Designing a minibinder against a MEKHLA domain-containing protein

The target is a MEKHLA domain-containing protein from Diacronema lutheri.

Target sequence: MLLRRALASVAGAIARPAEPAEANAYLLAHALLLDGSLRRLTGRCILPAGAQAEDARRLAADGDIVVVSHGVELPEPVFNYANRAARELWELEWDAFVRLPSSRSAEPVARSERQRLLDEVRAHGFIADYTGVRVSATGKRFRISEAVVWDVRDEHGVLHGQACTFERARVEPLDSSCP

Starting binder sequence: RELTDAEKAGLAREAEEEVQRLLRQARAGRAASGDPPVTDEAEQRFRHLAEDALQLVIRELEQ

Modelled complex:
Amino acid sequence: MLLRRALASVAGAIARPAEPAEANAYLLAHALLLDGSLRRLTGRCILPAGAQAEDARRLAADGDIVVVSHGVELPEPVFNYANRAARELWELEWDAFVRLPSSRSAEPVARSERQRLLDEVRAHGFIADYTGVRVSATGKRFRISEAVVWDVRDEHGVLHGQACTFERARVEPLDSSCP
Amino acid sequence: RELTDAEKAGLAREAEEEVQRLLRQARAGRAASGDPPVTDEAEQRFRHLAEDALQLVIRELEQ
Repeated sequence: MLLRRALASVAGAIARPAEPAEANAYLLAHALLLDGSLRRLTGRCILPAGAQAEDARRLAADGDIVVVSHGVELPEPVFNYANRAARELWELEWDAFVRLPSSRSAEPVARSERQRLLDEVRAHGFIADYTGVRVSATGKRFRISEAVVWDVRDEHGVLHGQACTFERARVEPLDSSCP
Repeated sequence: RELTDAEKAGLAREAEEEVQRLLRQARAGRAASGDPPVTDEAEQRFRHLAEDALQLVIRELEQ
């Protein structure tokens, strides 16, 4: 992997990230950051052991497993990764997705449930049974379930953001007029 | 094969040059779009990730 491509794959830390492509190794170094934190916290994975650029390409193009992440920007973190499954669910292309504050696609939860989620992630760095409602760019509501939400920390404990993964097959459309 | 100390130092200099280029590009882009500037904390996180990416490249070359 060329040095310029490797560095481009983490430039999302300071700029809107470019879409996964050969020129940035399909964001391999970012995907490894997400996967490494997930493995340390949960033992689960989104990449195979020893993953290379081809594995990052397959994750980026995956239509079945949703992976999103956002950074640590204030006042509202903005998405910095969304694979194909995520982009199809949110009905957003890459450029729009990485301009979206992560909170804007989420419906509010009850105060007590919000506190439970914050306490769980603070205590363990993740929650593996997250359920919530998201809203697509066209206003479609959908419920995600059994989602894993985790703090994205590097090997030195530096926080880079938060990520979420879930199975697209478990998504429930919330359309009261359509069977 | 193992890279020499000189080869690693050359890669580190090349990485620093590219880090500076990416930071200049990010700062210019944010200014042009009216986005908040790159904070010291964001730069520090980016430099952390850039060092890890450099080590990834070194390990790949040493295979």

All structures here are computed, so every effect on binding is a prediction rather than a measurement.

The first design replaces L with Q at position 22, in the binder's first helix, and performs about as well in silico as the starting binder, which remains the incumbent. L22 rests against target L7, whereas the polar Q22 only grazes target A8, A11 and I14. Binder E18 also loses its salt bridge to target R4. The tie suggests that leucine contributes little here.

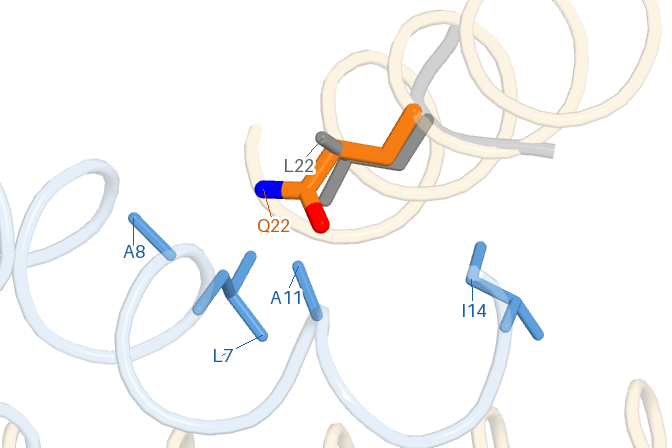
L to Q at position 22, with the old side chain in gray, the new one in orange, and target L7, A8, A11 and I14 in blue. The close-ups each come from a single predicted structure, whose polar contacts are dashed; the description keeps to bonds found in a majority of the models.

In the second helix, E to W at position 60 also comes out level with the incumbent. E60 lies against target M1 and hydrogen bonds to its backbone. Tryptophan gives up both interactions and merely brushes target Q52, so its large ring appears to find no useful surface to cover.

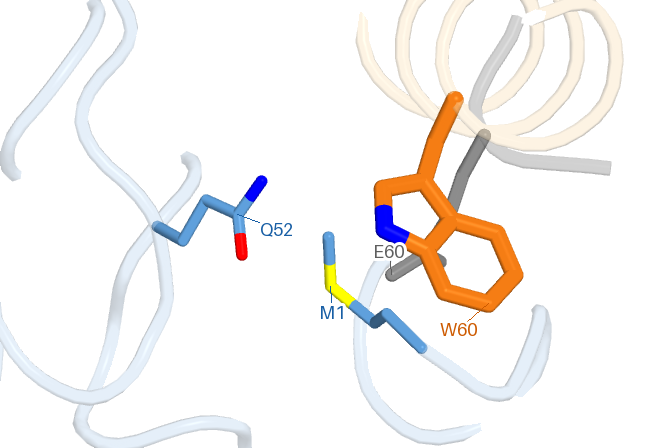
E to W at position 60, with target M1 and Q52.

A to N at position 53, in the second helix, underperforms in silico. Asparagine keeps alanine's contact with target A6 and adds hydrogen bonds to that residue's backbone and to target S9. However, the binder shifts. Its A26 reaches target A15 and its D35 pairs with target R99, while its R45, F46 and L49 lose target H160, A13 and L33, respectively. The new polar bonds probably do not repay the disturbed packing.

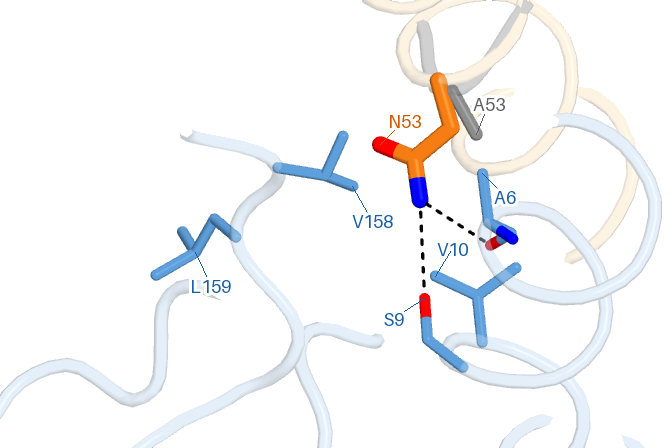
A to N at position 53, with the old binder laid onto the new pose, near target A6, S9 and V10.

With L to M at position 22, the design outperforms the incumbent in silico and takes its place. Methionine keeps the contact with target L7 and extends to A11, one turn along the same target helix. Its flexible, nonpolar chain plausibly fits this surface better. The gain comes although binder V38 leaves target I14 and binder E18 loses its salt bridge to target R4. Binder R21 also no longer sits near the like charge of that arginine.

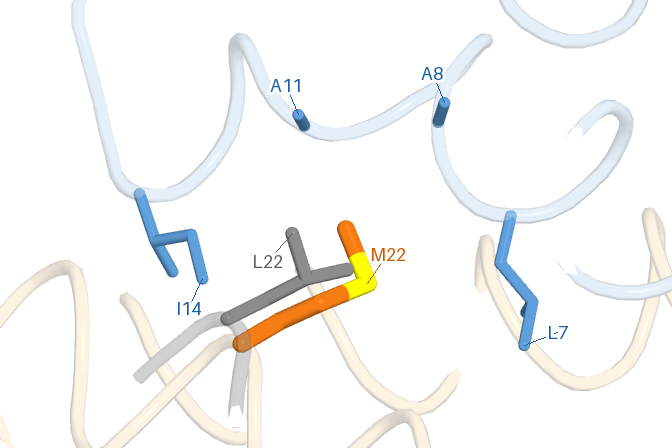
L to M at position 22, with target L7, A8, A11 and I14.

The next design makes the neighboring replacement, L to V at position 23, and outperforms the incumbent in silico. Leucine presses on target I14, which the shorter valine hardly reaches. Meanwhile, V38 in the binder's loop regains target I14, and binder E18 again pairs with target R4. A smaller side chain may let its neighbors settle around the target. The incumbent now carries M22 and V23.

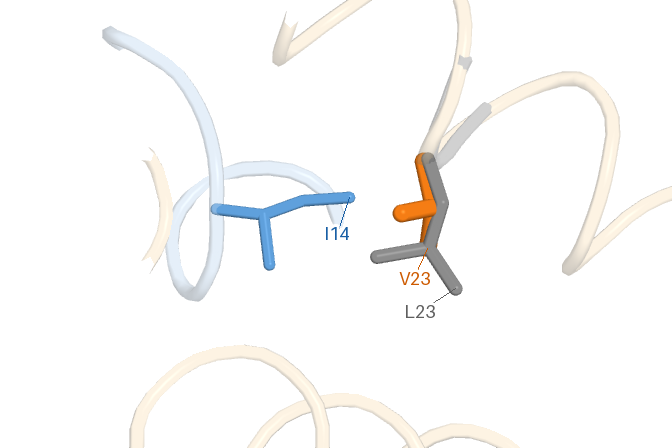
L to V at position 23, with target I14.

A to S at position 15, in the first helix, underperforms by a wide margin in silico. Both side chains contact target L3. Elsewhere, binder V23 gains target I14 and binder V57 and L61 gain target L2, but binder R45 loses target V158 and H160, and binder L49 loses target L33. A hydroxyl may be poorly suited to a site facing leucine, with effects that spread to the second helix.

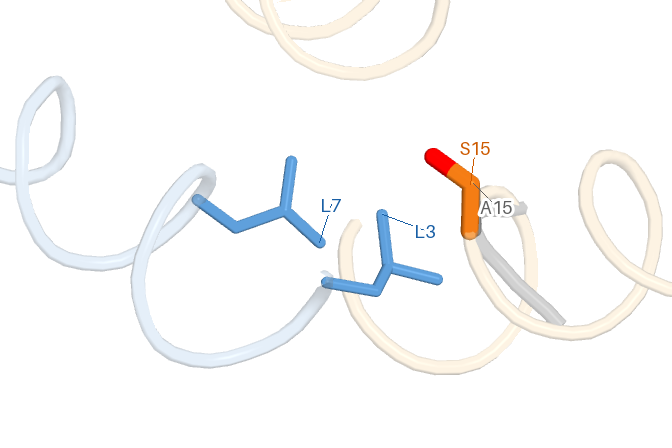
A to S at position 15, with the old binder laid onto the new pose, near target L3 and L7.

Replacing A with E at position 42, in the second helix, gives a design that greatly underperforms in silico. Either residue only skims target A13 and I14. Binder V57 gains target L2, but binder V38 and A53 lose target I14 and L7, respectively, and binder E60 loses its hydrogen bond to target M1. A likely difficulty is placing a larger, charged group beside a nonpolar patch.

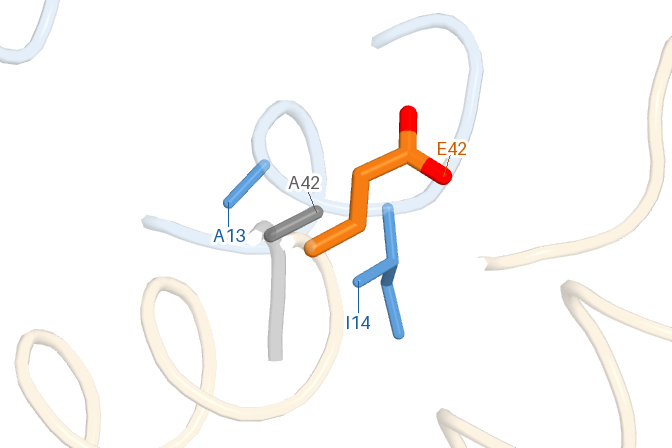
A to E at position 42, with target A13 and I14.

One turn along that helix, F to K at position 46 severely underperforms in silico. The phenyl ring lies across target V10, A13 and I14, whereas the lysine design cannot be placed on the target with confidence. There are no reliable new contacts to interpret, but a charged chain would be expected to substitute poorly for a ring on this hydrophobic surface.

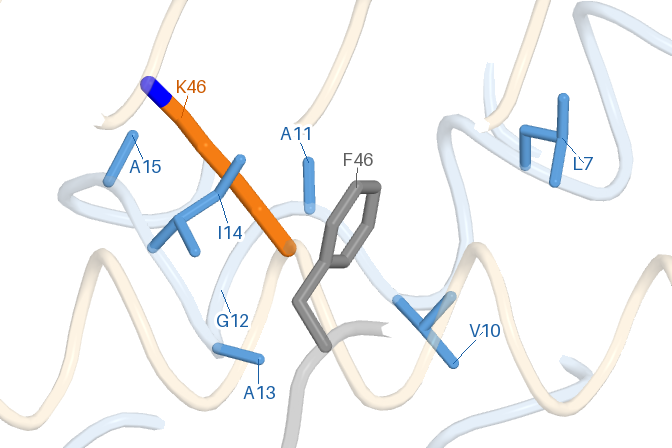
F to K at position 46, laid onto the incumbent's pose, near target V10, A13 and I14.

F to W at position 46 also underperforms heavily in silico. Tryptophan preserves aromatic character, yet no dependable binding arrangement emerges. The space beside target V10, A13 and I14 may be too tight for its double ring.

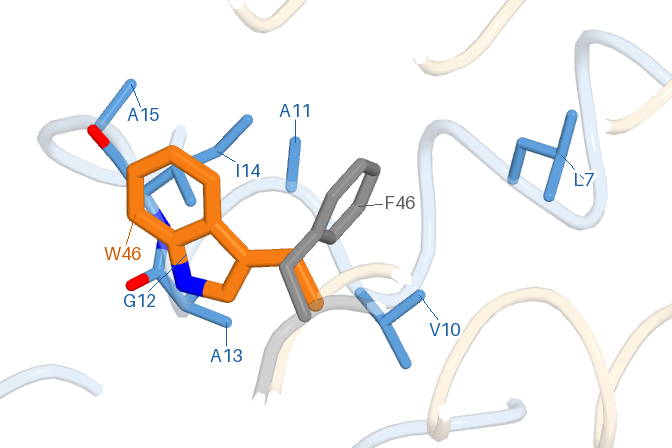
F to W at position 46, laid onto the incumbent's pose, near target V10, A13 and I14.

A design with H to R at position 48, in the second helix, outperforms the incumbent in silico. Both residues lean on target V158, so the contacts do not explain the gain. Arginine's positive charge might suit this target loop, which includes the acidic D154, although no salt bridge appears. R48 joins M22 and V23 in the incumbent.

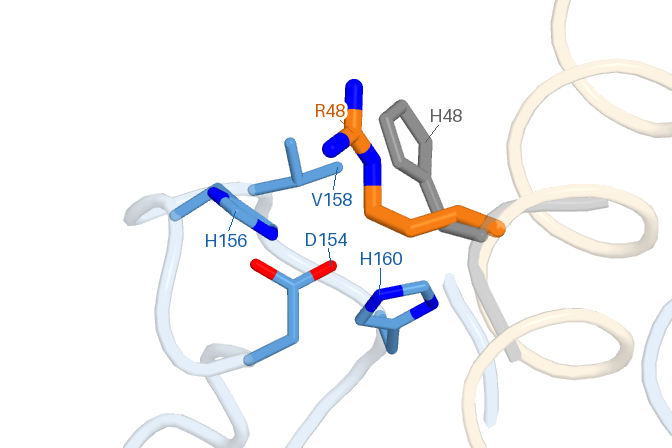
H to R at position 48, with target D154, H156, V158 and H160.

F to L at position 46 underperforms the new incumbent by a large margin in silico. Leucine touches the same target residues, V10, A13 and I14. Binder V23 gains target I14, and binder D52 approaches the like charge of target E155. Touching the same partners need not mean filling the same space: together with the lysine and tryptophan results, this suggests that the site favors phenylalanine's particular size and flat shape.

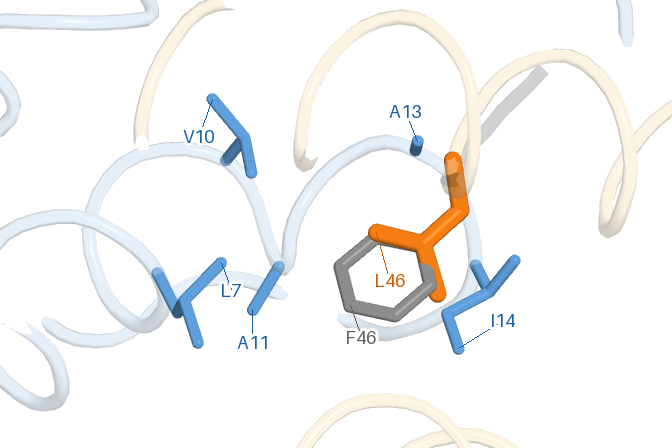
F to L at position 46, with target L7, V10, A11, A13 and I14.

M to I at position 22 roughly matches the incumbent in silico, and methionine stays. Isoleucine keeps target L7 but exchanges target A11 for I14. Binder F46 picks up target A11 and binder V23 reaches target I14, while binder R45 loses target V158 and binder D52 nears the like-charged target D154. Methionine and isoleucine each pack against a second target residue beyond L7, which may be what leucine and glutamine lack.

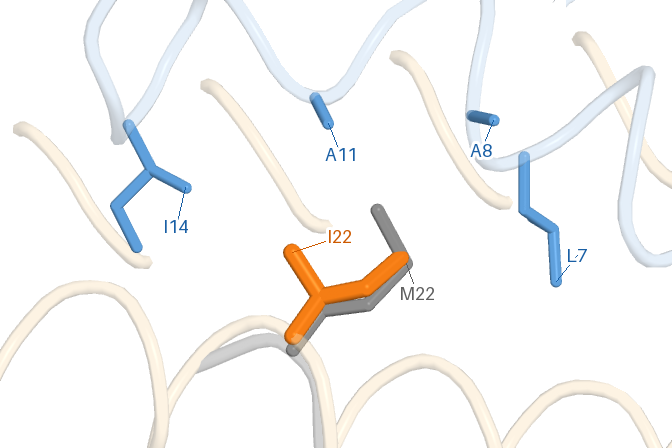
M to I at position 22, with target L7, A8, A11 and I14.

In the first helix, A to V at position 26 underperforms in silico. Valine retains alanine's contact with target I14 and adds target A15. However, D35 in the binder's loop loses its salt bridge to target R16, and binder R45 loses target V158. The branched side chain may win its local contact at the expense of the wider fit.

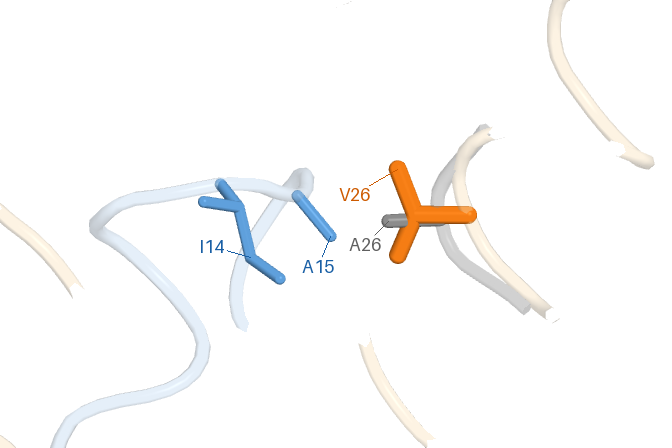
A to V at position 26, with target I14 and A15.

The design with E to D at position 43, in the second helix, underperforms sharply in silico. Glutamate only grazes target I14, and aspartate has no consistent target contact. Farther away, binder E60 loses both its packing and its hydrogen bond with target M1, and binder R21 approaches the like charge of target R4. The local contacts explain little. Aspartate favors helices less than glutamate does, so the cost may arise within the binder.

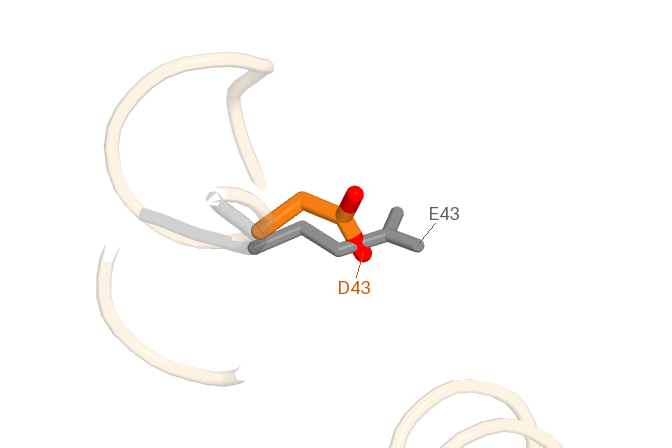
E to D at position 43, with the old binder laid onto the new pose.

A to I at position 53 greatly underperforms in silico. Alanine nestles against target A6 and L7, while the isoleucine design has no trustworthy placement. Since polar asparagine and nonpolar isoleucine both do worse than alanine, limited room is the simplest inference.

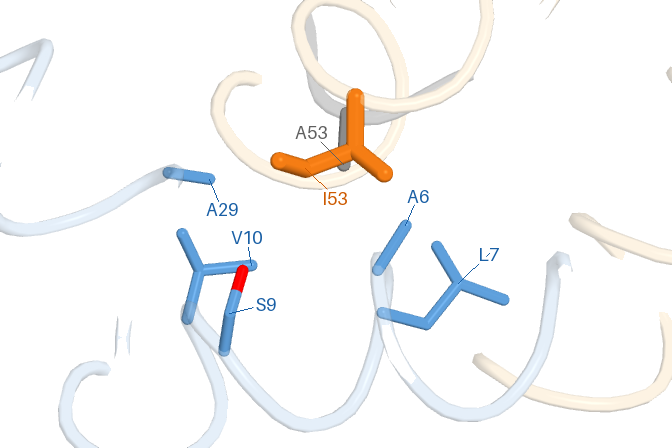
A to I at position 53, laid onto the incumbent's pose, near target A6, L7 and V10.

With A to I at position 15, the design again underperforms by far in silico. Alanine contacts target L3, but with isoleucine the binder's position on the target becomes uncertain. Taken with the serine result, this points to a site that needs a side chain both small and nonpolar.

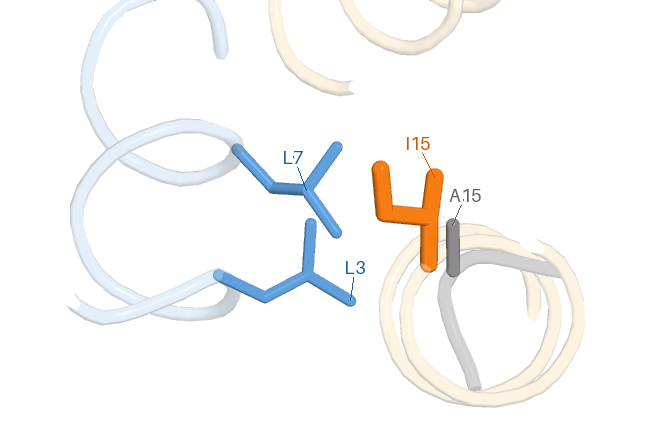
A to I at position 15, laid onto the incumbent's pose, near target L3 and L7.

Replacing A with G at position 26 makes the design underperform severely in silico. Without the methyl group, contact with target I14 almost vanishes, and binder D52 also moves near the like charge of target E155. Glycine probably sacrifices both packing and helix stability. Valine also falls short here, so alanine seems to be the size that fits.

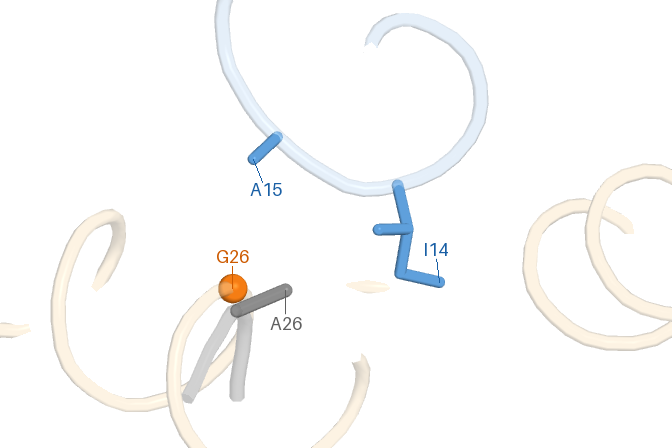
A to G at position 26, with target I14 and A15.

The best design overall carries L to M at position 22, L to V at position 23 and H to R at position 48. It far outperforms the starting binder in silico, and its interface is predicted with confidence.

Final binder sequence: RELTDAEKAGLAREAEEEVQRMVRQARAGRAASGDPPVTDEAEQRFRRLAEDALQLVIRELEQ

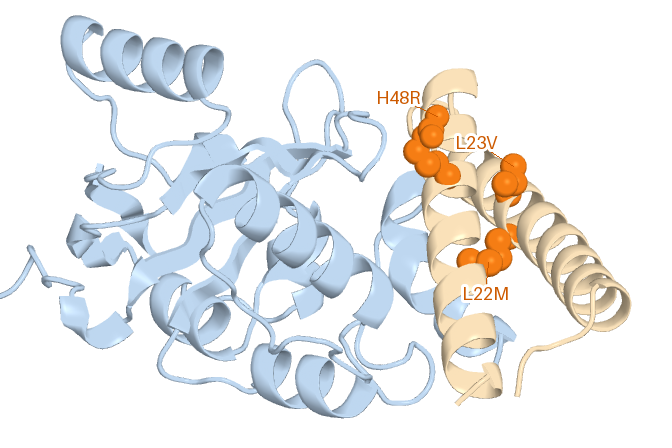
The whole final complex, with the target in pale blue, the binder in pale orange, and the side chains that differ from the start as orange spheres.

The predictions favor a binder that closely covers the nonpolar face of the target helix running from L3 to I14. Binder position 46 prefers phenylalanine over lysine, tryptophan or leucine against target V10, A13 and I14. Binder positions 15, 26 and 53 favor alanine, facing target L3, I14 and the A6 and L7 pair, respectively. Position 22 favors methionine or isoleucine, spanning target L7 and a second residue, and position 23 does better with valine than leucine.

Beside that helix, the predictions favor arginine at binder position 48, against target V158. Binder R45 and L49 adjoin target H160, and binder L56 covers target A29 and L32. Binder R30 and D35 add polar links to the backbone of target I14 and to target R16, respectively. Alternatives at these five positions are untested.

The predictions disfavor added bulk at the three close-fitting alanines, glycine at position 26, charge at positions 42 and 46, and shortening the glutamate at position 43. An extra hydrogen bond or local contact appears to be worth less than preserving the fit of the whole interface.